The target was a bacterial phage tail assembly protein, or possibly one domain of it: MIEIDGKNYELKYNLKRVEMIENATGTPVMAEISKNNAMLSLTALKTYFAYGLKEEGADAFVPTKTGLAMAEALIQNEGYLKVSGEVLEALERDCPFFFREG

The starting antibody Fv, numbered sequentially along each chain, was: VH: QVQLKQSGPGLVAPSQSLSITCTVSGFSLTIYFISWVRQPPGKGLEWLGVILPDGFAQYNSALKSRLTISKDNSKSQVFLKMNSLQSEDTARYYCASLGFYLGYKSYWGQGTSVTVSA VL: DVLMTQSPLSLPVSLGDQASISCRSSQSLGRSELRSFLEWYLQKPGQSPKLLIYKVSNLFSGVPNRFSGSGSGTDFTLKISRVEAEDLGVYYCFQLFKDLFTFGGGTKLEIK

Backbone model:
Amino acid sequence: MIEIDGKNYELKYNLKRVEMIENATGTPVMAEISKNNAMLSLTALKTYFAYGLKEEGADAFVPTKTGLAMAEALIQNEGYLKVSGEVLEALERDCPFFFREG
Amino acid sequence: QVQLKQSGPGLVAPSQSLSITCTVSGFSLTIYFISWVRQPPGKGLEWLGVILPDGFAQYNSALKSRLTISKDNSKSQVFLKMNSLQSEDTARYYCASLGFYLGYKSYWGQGTSVTVSA
Amino acid sequence: DVLMTQSPLSLPVSLGDQASISCRSSQSLGRSELRSFLEWYLQKPGQSPKLLIYKVSNLFSGVPNRFSGSGSGTDFTLKISRVEAEDLGVYYCFQLFKDLFTFGGGTKLEIK
């Protein structure tokens, strides 16, 4: 769970949101996860975050422009590793088929 | 099974450099990251730095001018180099896979005792 | 840089006592944006440290449920409901903030 300005957000992924990420970045998500432990570029990390962001309990995802701005602010305030860790944890939970066993 | 095995000298002259090698088996350095941690005799743990899967390193800010962490993925080896050692650098030095990145990890090398004496 | 202050430095107990160990950071560890990254480690004499708790309150695999963690912002606590002999050693908190990791100074849990 992510709290920003008194509101609670969460990262959620499904195949549709993953396809939108792949279209936006031009690179398959599976390829990124299997290479360099998913060490995403800053642009890619912000994109992955933005397309997964929704307000807790809401049906709709946060608008992309807003999500990108929030990702940038969180990276600056919390650091790259924390934001990357949240994205990867949510992807592993929601899309476990991208992650290899062993 | 995951193993971190360390090698390097145990006795170092003042103002000289320390070099320790951590050889990793059971996981890939292109996937997981390795930290270096030291512990002076009878004292607490001090994180020295980390090397990430893509080869970038982050360092303890107080020590970064003297530290270099690097790796050779093909040999599954991570290297710690520390320059200008003094008596307060006497410690047991560990390599460890720590933290939350792609699951929570706590794998530690056996440690290398380093004594800085004339 | 974030400073992690543990208290007490030494905690003498009798077996079966409840124990409480505190860790305070000089800056908030994600109070309003992300979950706090805060781990607890136990180092027994002559051994490498072992992970007990991650993300403030989650028990690592194989850790007994007599251990619990709590806290937010700058203040974090590890509790042991009934201390056993195997719990003796030095406890360290460990954190990540702005891509830098820091251990606390340690708290020695020892028999009275």

Every structure and every effect on binding described here came from computation, not experiment.

In the first round, swapping light-chain arginine 35 to asparagine and lysine 98 to leucine was a large predicted loss for binding. Arg35 had formed a salt bridge with target Glu86, which neutral asparagine cannot do, and Lys98 had rested against target Asn77. The variant could not be placed reliably, and the starting design remained the parent sequence.

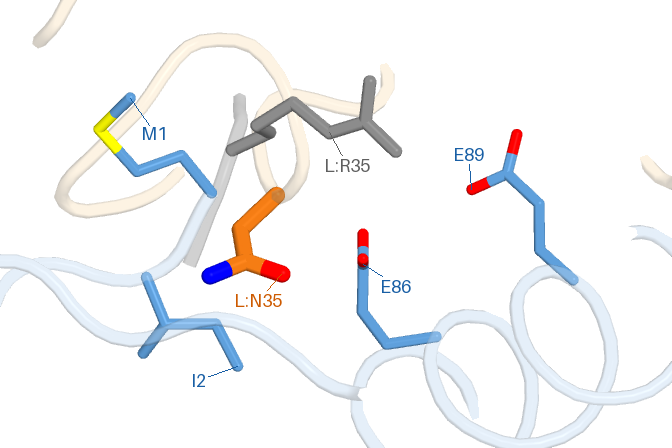
Light-chain arginine 35 to asparagine, overlaid on the parent pose near target Glu86 and Glu89, with the old side chain gray, the new one orange and target residues blue. In every panel, a dashed line is a polar contact in that particular model; a bond that most other predictions lack is treated as absent in the text.

With heavy-chain proline 53 to leucine and light-chain phenylalanine 97 to alanine, the modelled interaction was severely undermined. Pro53 had nestled against target Asn36, Asn37 and Met39, while Phe97 had only grazed the target. No dependable structure emerged to show which swap mattered.

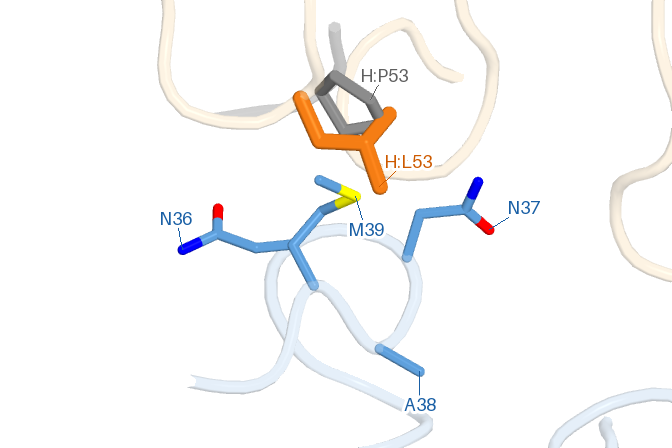
Heavy-chain proline 53 to leucine, overlaid on the parent pose near target Asn36, Asn37 and Met39.

Introducing light-chain arginine 31 to lysine and glutamate 33 to lysine gave no real shift in predicted binding. Position 31 made no lasting contact either way. Lys33 kept the backbone hydrogen bond to target Glu3 and removed a like-charge pairing with target Glu78, but formed no salt bridge. The parent sequence stood.

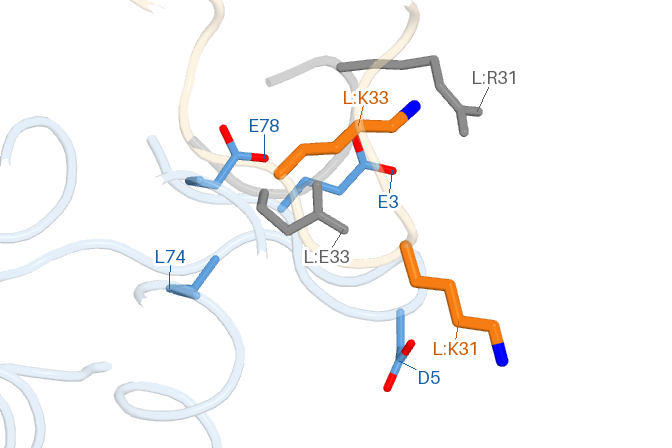
Light-chain glutamate 33 to lysine and arginine 31 to lysine, with target Glu3, Asp5 and Glu78.

Light-chain leucine 34 to tryptophan, with phenylalanine 101 to arginine, amounted to a heavy loss in computed binding. Leu34 had sat among target Ile2, Leu74, Val83 and their charged neighbours, and Phe101 against target Leu81. The new arrangement was uncertain, but tryptophan may have crowded the first site, and arginine brought charge to a nonpolar contact.

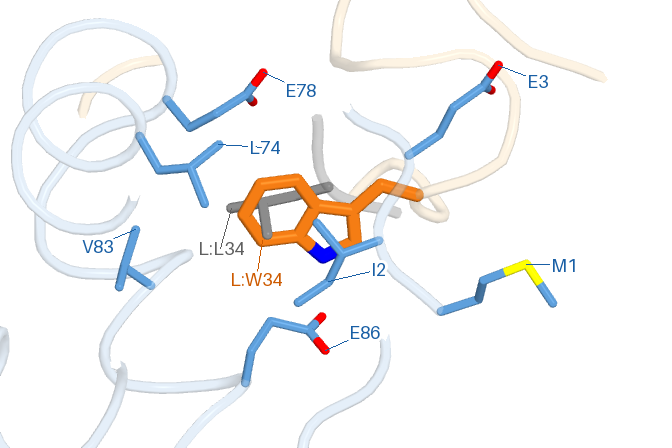
Light-chain leucine 34 to tryptophan, overlaid on the parent pose near target Ile2, Leu74 and Val83.

Heavy-chain tyrosine 32 to serine, combined with light-chain leucine 96 to isoleucine and lysine 98 to histidine, was a major predicted loss. Tyr32 had only brushed target Asn37, whereas Leu96 had lain against target Leu81 and Lys82, and Lys98 against target Asn77. Isoleucine branches closer to the backbone and might have disturbed the loop, but no trustworthy model was available to check this.

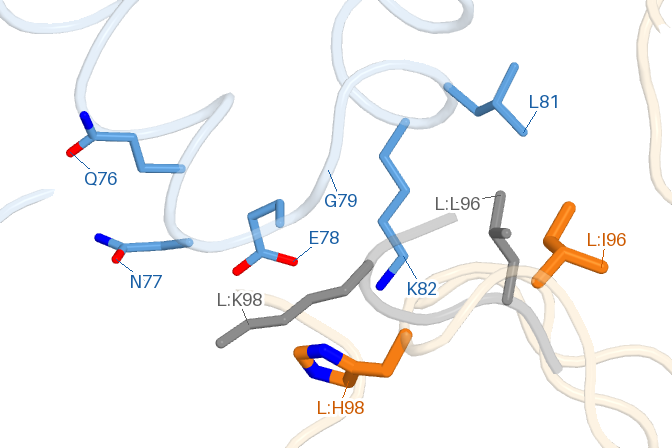
Light-chain lysine 98 to histidine and leucine 96 to isoleucine, overlaid on the parent pose near target Asn77, Leu81 and Lys82.

Heavy-chain leucine 52 to methionine and light-chain glycine 30 to tyrosine together undermined the predicted interaction. Leu52 had leaned on target Met39, and Gly30 had skimmed target Glu78. Replacing glycine adds bulk and restricts the backbone, a possible cost here, although the variant's placement was unresolved.

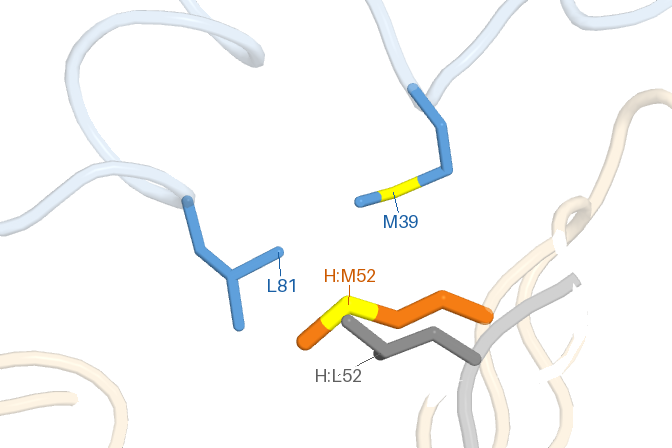
Heavy-chain leucine 52 to methionine, with target Met39 and Leu81.

Introducing heavy-chain leucine 52 to methionine again, now with light-chain phenylalanine 101 to leucine, brought a steep decline in expected binding. Both swaps kept nonpolar character at contacts with target Met39 and Leu81, yet no convincing complex resulted. Shape may have mattered as much as hydrophobicity.

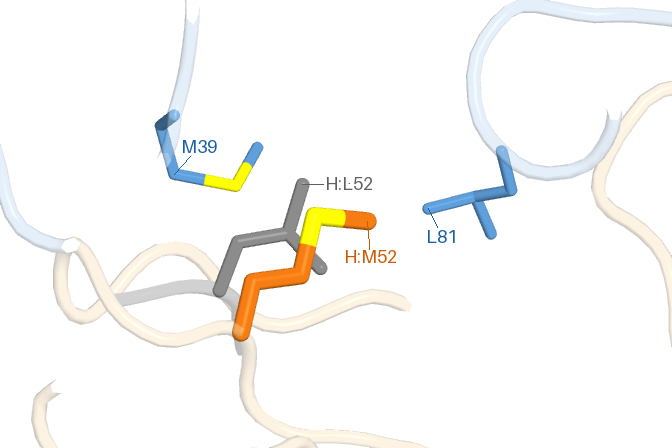
Heavy-chain leucine 52 to methionine, shown beside target Met39 and Leu81.

Heavy-chain proline 53 to threonine and aspartate 54 to asparagine, with light-chain serine 36 to proline, came out as a predicted gain. Thr53 gave up proline's contact with target Met39 but hydrogen-bonded to the backbone of target Asn36. Asn54 kept its contact with Met39 and also reached Asn36, while light-chain Pro36 just grazed target Lys82. Small, neutral polar side chains plausibly suited this asparagine-rich stretch. All three swaps entered the parent sequence.

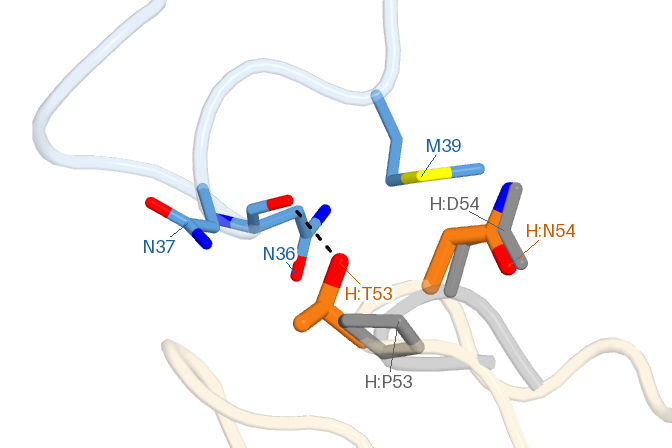
Heavy-chain proline 53 to threonine and aspartate 54 to asparagine, with target Asn36, Asn37 and Met39.

Light-chain serine 32 to proline, with arginine 35 to threonine, was essentially binding-neutral in the prediction. Proline, which has no amide hydrogen, lost serine's backbone hydrogen bond to target Glu3. Arg35 was now modelled holding target Lys82 through the backbone, a bond that threonine preserved and that may explain the tolerance. Neither swap was kept.

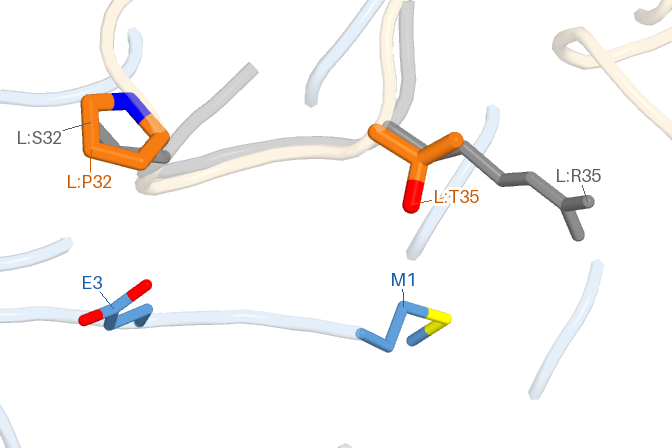
Light-chain serine 32 to proline and arginine 35 to threonine, with target Met1 and Glu3.

Owing to light-chain glycine 30 to glutamate and phenylalanine 97 to serine, the computed interaction was badly undermined. Both original residues had made only glancing contact near target Glu78, and the variant found no reliable placement. Charge repulsion or lost support for the loops was possible, but the contacts did not settle it.

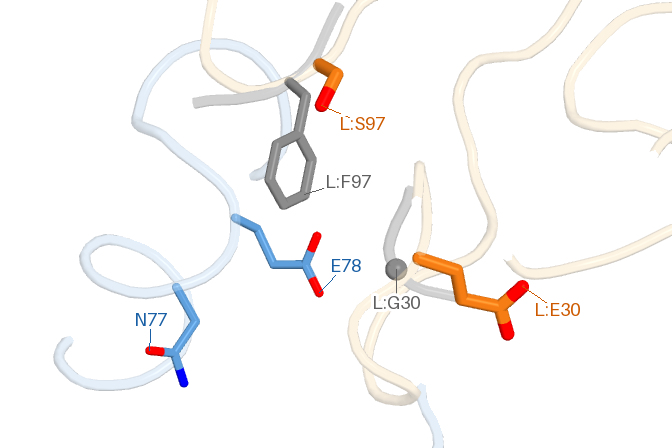
Light-chain phenylalanine 97 to serine and glycine 30 to glutamate, with target Asn77 and Glu78.

Introducing heavy-chain glutamine 58 to phenylalanine and light-chain glutamate 33 to arginine produced a large improvement in predicted binding. Gln58 had made no lasting contact, whereas Phe58 settled against target Leu81. Arg33 kept the backbone bond to target Glu3, ended the like-charge pairing with target Glu78 and added a salt bridge to Glu3, which lysine had not done. Light-chain Arg31 also engaged target Asp5. Added nonpolar contact and better charge pairing could both have helped, and both swaps joined the parent sequence.

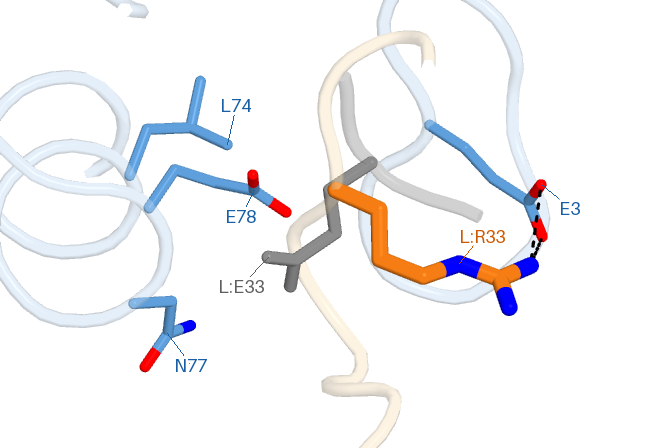
Light-chain glutamate 33 to arginine, with target Glu3, Leu74 and Glu78.

Heavy-chain asparagine 54 to aspartate, with leucine 102 to serine, read as a predicted loss. Restoring aspartate gave up the contact with target Asn36. Leu102 had covered target Leu88, Glu92 and Phe99, but the small serine scarcely reached Glu92. Reduced packing at either site was a plausible cause.

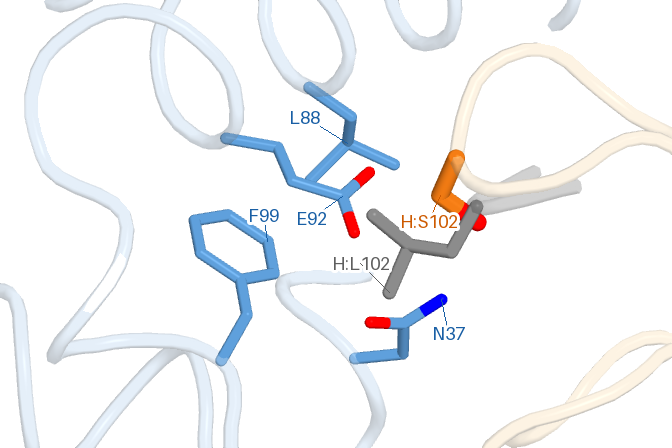
Heavy-chain leucine 102 to serine, with target Leu88, Glu92 and Phe99.

Light-chain lysine 98 to tyrosine, with aspartate 99 to valine, was a severe loss for modelled binding. Lys98 had lain along target Asn77 and Glu78, and Asp99 had hydrogen-bonded to the backbone of target Tyr80 and Leu81. Valine's side chain cannot accept such bonds, a likely liability, though the variant's structure remained uncertain.

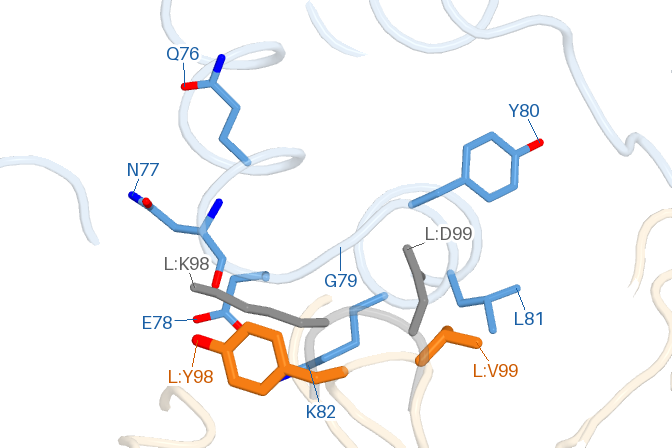
Light-chain aspartate 99 to valine and lysine 98 to tyrosine, overlaid on the parent pose along target Asn77 to Leu81.

With heavy-chain phenylalanine 100 to tyrosine and light-chain phenylalanine 97 to glutamate, the expected interaction was strongly undermined. Phe100 had pressed on target Leu81, and Phe97 had brushed target Glu78. The swaps added a hydroxyl to a nonpolar contact and a negative charge near an acid, but without a credible model these remained only possible causes.

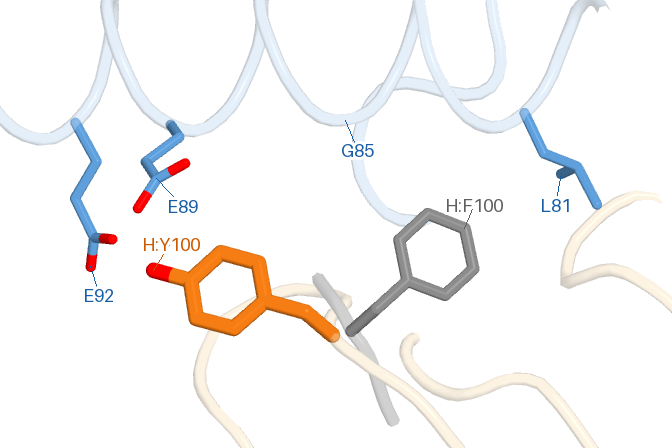
Heavy-chain phenylalanine 100 to tyrosine, overlaid on the parent pose near target Leu81 and Gly85.

Introducing heavy-chain leucine 102 to threonine and glycine 103 to histidine improved predicted binding. Thr102 lost leucine's reach to target Phe99 but retained Leu88, added Glu89 and hydrogen-bonded to Glu92. Its methyl and hydroxyl seemed to suit this partly nonpolar, partly acidic helix face. His103 only skimmed target Asn37, while heavy-chain Tyr101 shifted toward target Lys82 and Glu86. Both swaps passed into the parent sequence.

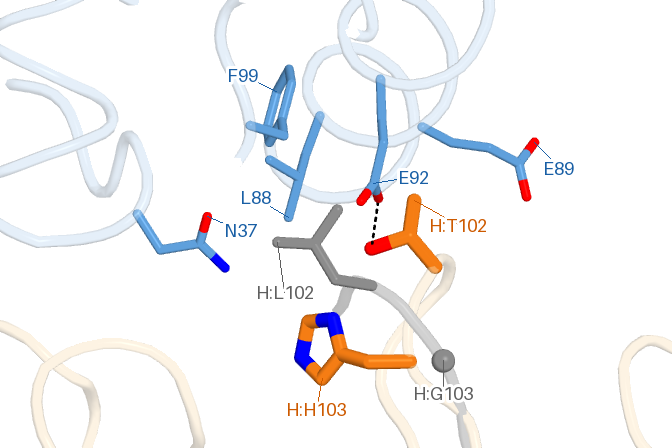
Heavy-chain leucine 102 to threonine and glycine 103 to histidine, with target Asn37, Leu88, Glu89 and Glu92.

Heavy-chain threonine 30 to methionine, with light-chain leucine 34 to phenylalanine, amounted to a large computed loss. Met30 turned a glancing contact with target Lys35 into a firmer one. Phe34, however, lost leucine's contacts with target Leu74 and Val83 and its backbone bond to Glu78, and light-chain Arg33 lost its salt bridge. As with tryptophan, the ring may have been too bulky for the pocket.

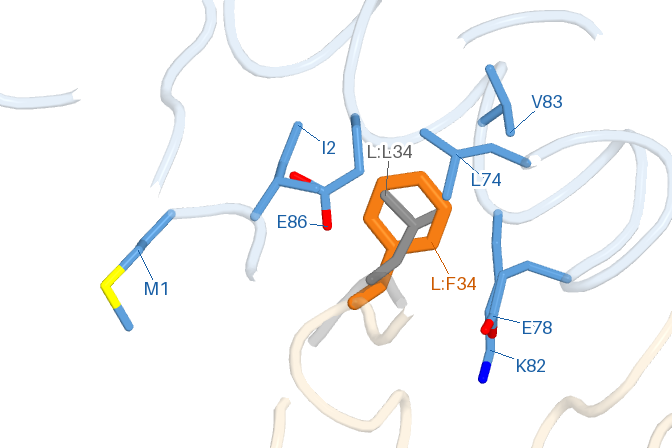
Light-chain leucine 34 to phenylalanine, with target Ile2, Leu74, Glu78 and Val83.

Heavy-chain phenylalanine 100 to glutamate, with threonine 102 to valine, was a predicted loss. Glu100 abandoned the contacts with target Leu81 and Gly85. Val102 still touched target Leu88 and Glu89 but could not hydrogen-bond to Glu92. Heavy-chain His103 took up a bond to that residue, apparently without making up the difference.

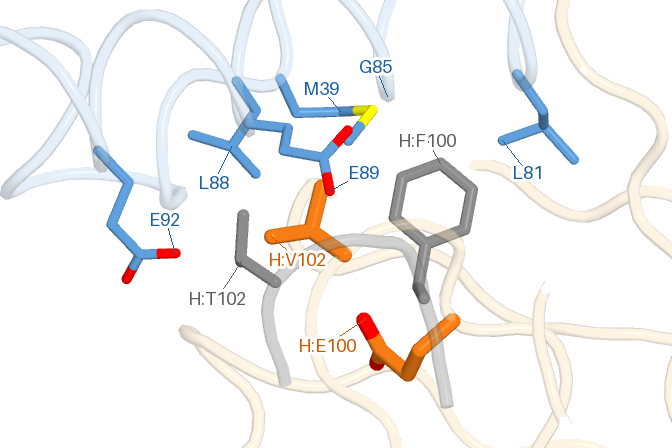
Heavy-chain threonine 102 to valine and phenylalanine 100 to glutamate, with target Leu81, Gly85, Leu88 and Glu92.

Under heavy-chain phenylalanine 100 to leucine, plus light-chain leucine 96 to lysine and phenylalanine 97 to tryptophan, the modelled interaction was greatly undermined. Phe100 and Leu96 had both touched target Leu81, and Phe97 had rested on target Glu78. No reliable complex emerged, but shrinking one Leu81 partner and charging another beside target Lys82 may have spoiled that cluster.

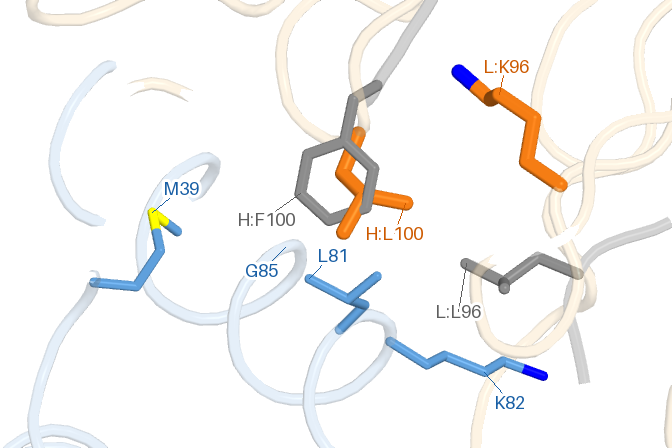
Heavy-chain phenylalanine 100 to leucine and light-chain leucine 96 to lysine, with target Leu81, Lys82 and Gly85.

The best design overall carried heavy-chain Thr53, Asn54, Phe58, Thr102 and His103 and light-chain Arg33 and Pro36. It had a confidently modelled interface and was predicted to bind far better than the start: VH: QVQLKQSGPGLVAPSQSLSITCTVSGFSLTIYFISWVRQPPGKGLEWLGVILTNGFAFYNSALKSRLTISKDNSKSQVFLKMNSLQSEDTARYYCASLGFYTHYKSYWGQGTSVTVSA VL: DVLMTQSPLSLPVSLGDQASISCRSSQSLGRSRLRPFLEWYLQKPGQSPKLLIYKVSNLFSGVPNRFSGSGSGTDFTLKISRVEAEDLGVYYCFQLFKDLFTFGGGTKLEIK

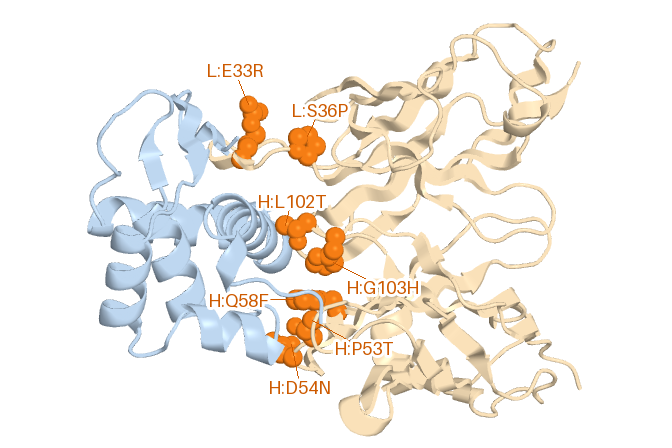
The final complex, with the target pale blue, the binder pale orange and side chains that differ from the start as orange spheres.

Because swaps always came in groups, preferences at single positions remained inferences. The predictions favored a nonpolar cluster around target Leu81, built from heavy-chain Phe33, Leu52, Phe58 and Phe100 and light-chain Leu96. They also favored a compact aliphatic residue, light-chain Leu34, in the pocket lined by target Ile2, Leu74 and Val83.

Around this core, the favored design offered positive charges to the target's acids: light-chain Arg33 to Glu3, and light-chain Arg35 and Lys55 to the Glu86 and Glu89 patch, although position 35 had tolerated threonine in one pairing. Light-chain Lys98 and Asp99 held the target backbone between Glu78 and Leu81. Small neutral polar residues were favored at heavy-chain 53 and 54 beside target Asn36, as was threonine at heavy-chain 102, between target Leu88 and Glu92.

The predictions argued against aromatic rings at light-chain 34, charged replacements for the nonpolar partners of target Leu81, and new acids near target Glu78. They also counselled leaving light-chain Gly30 and residues 96 to 99 intact, since every variant that altered them fared worse, even where the original residue hardly touched the target.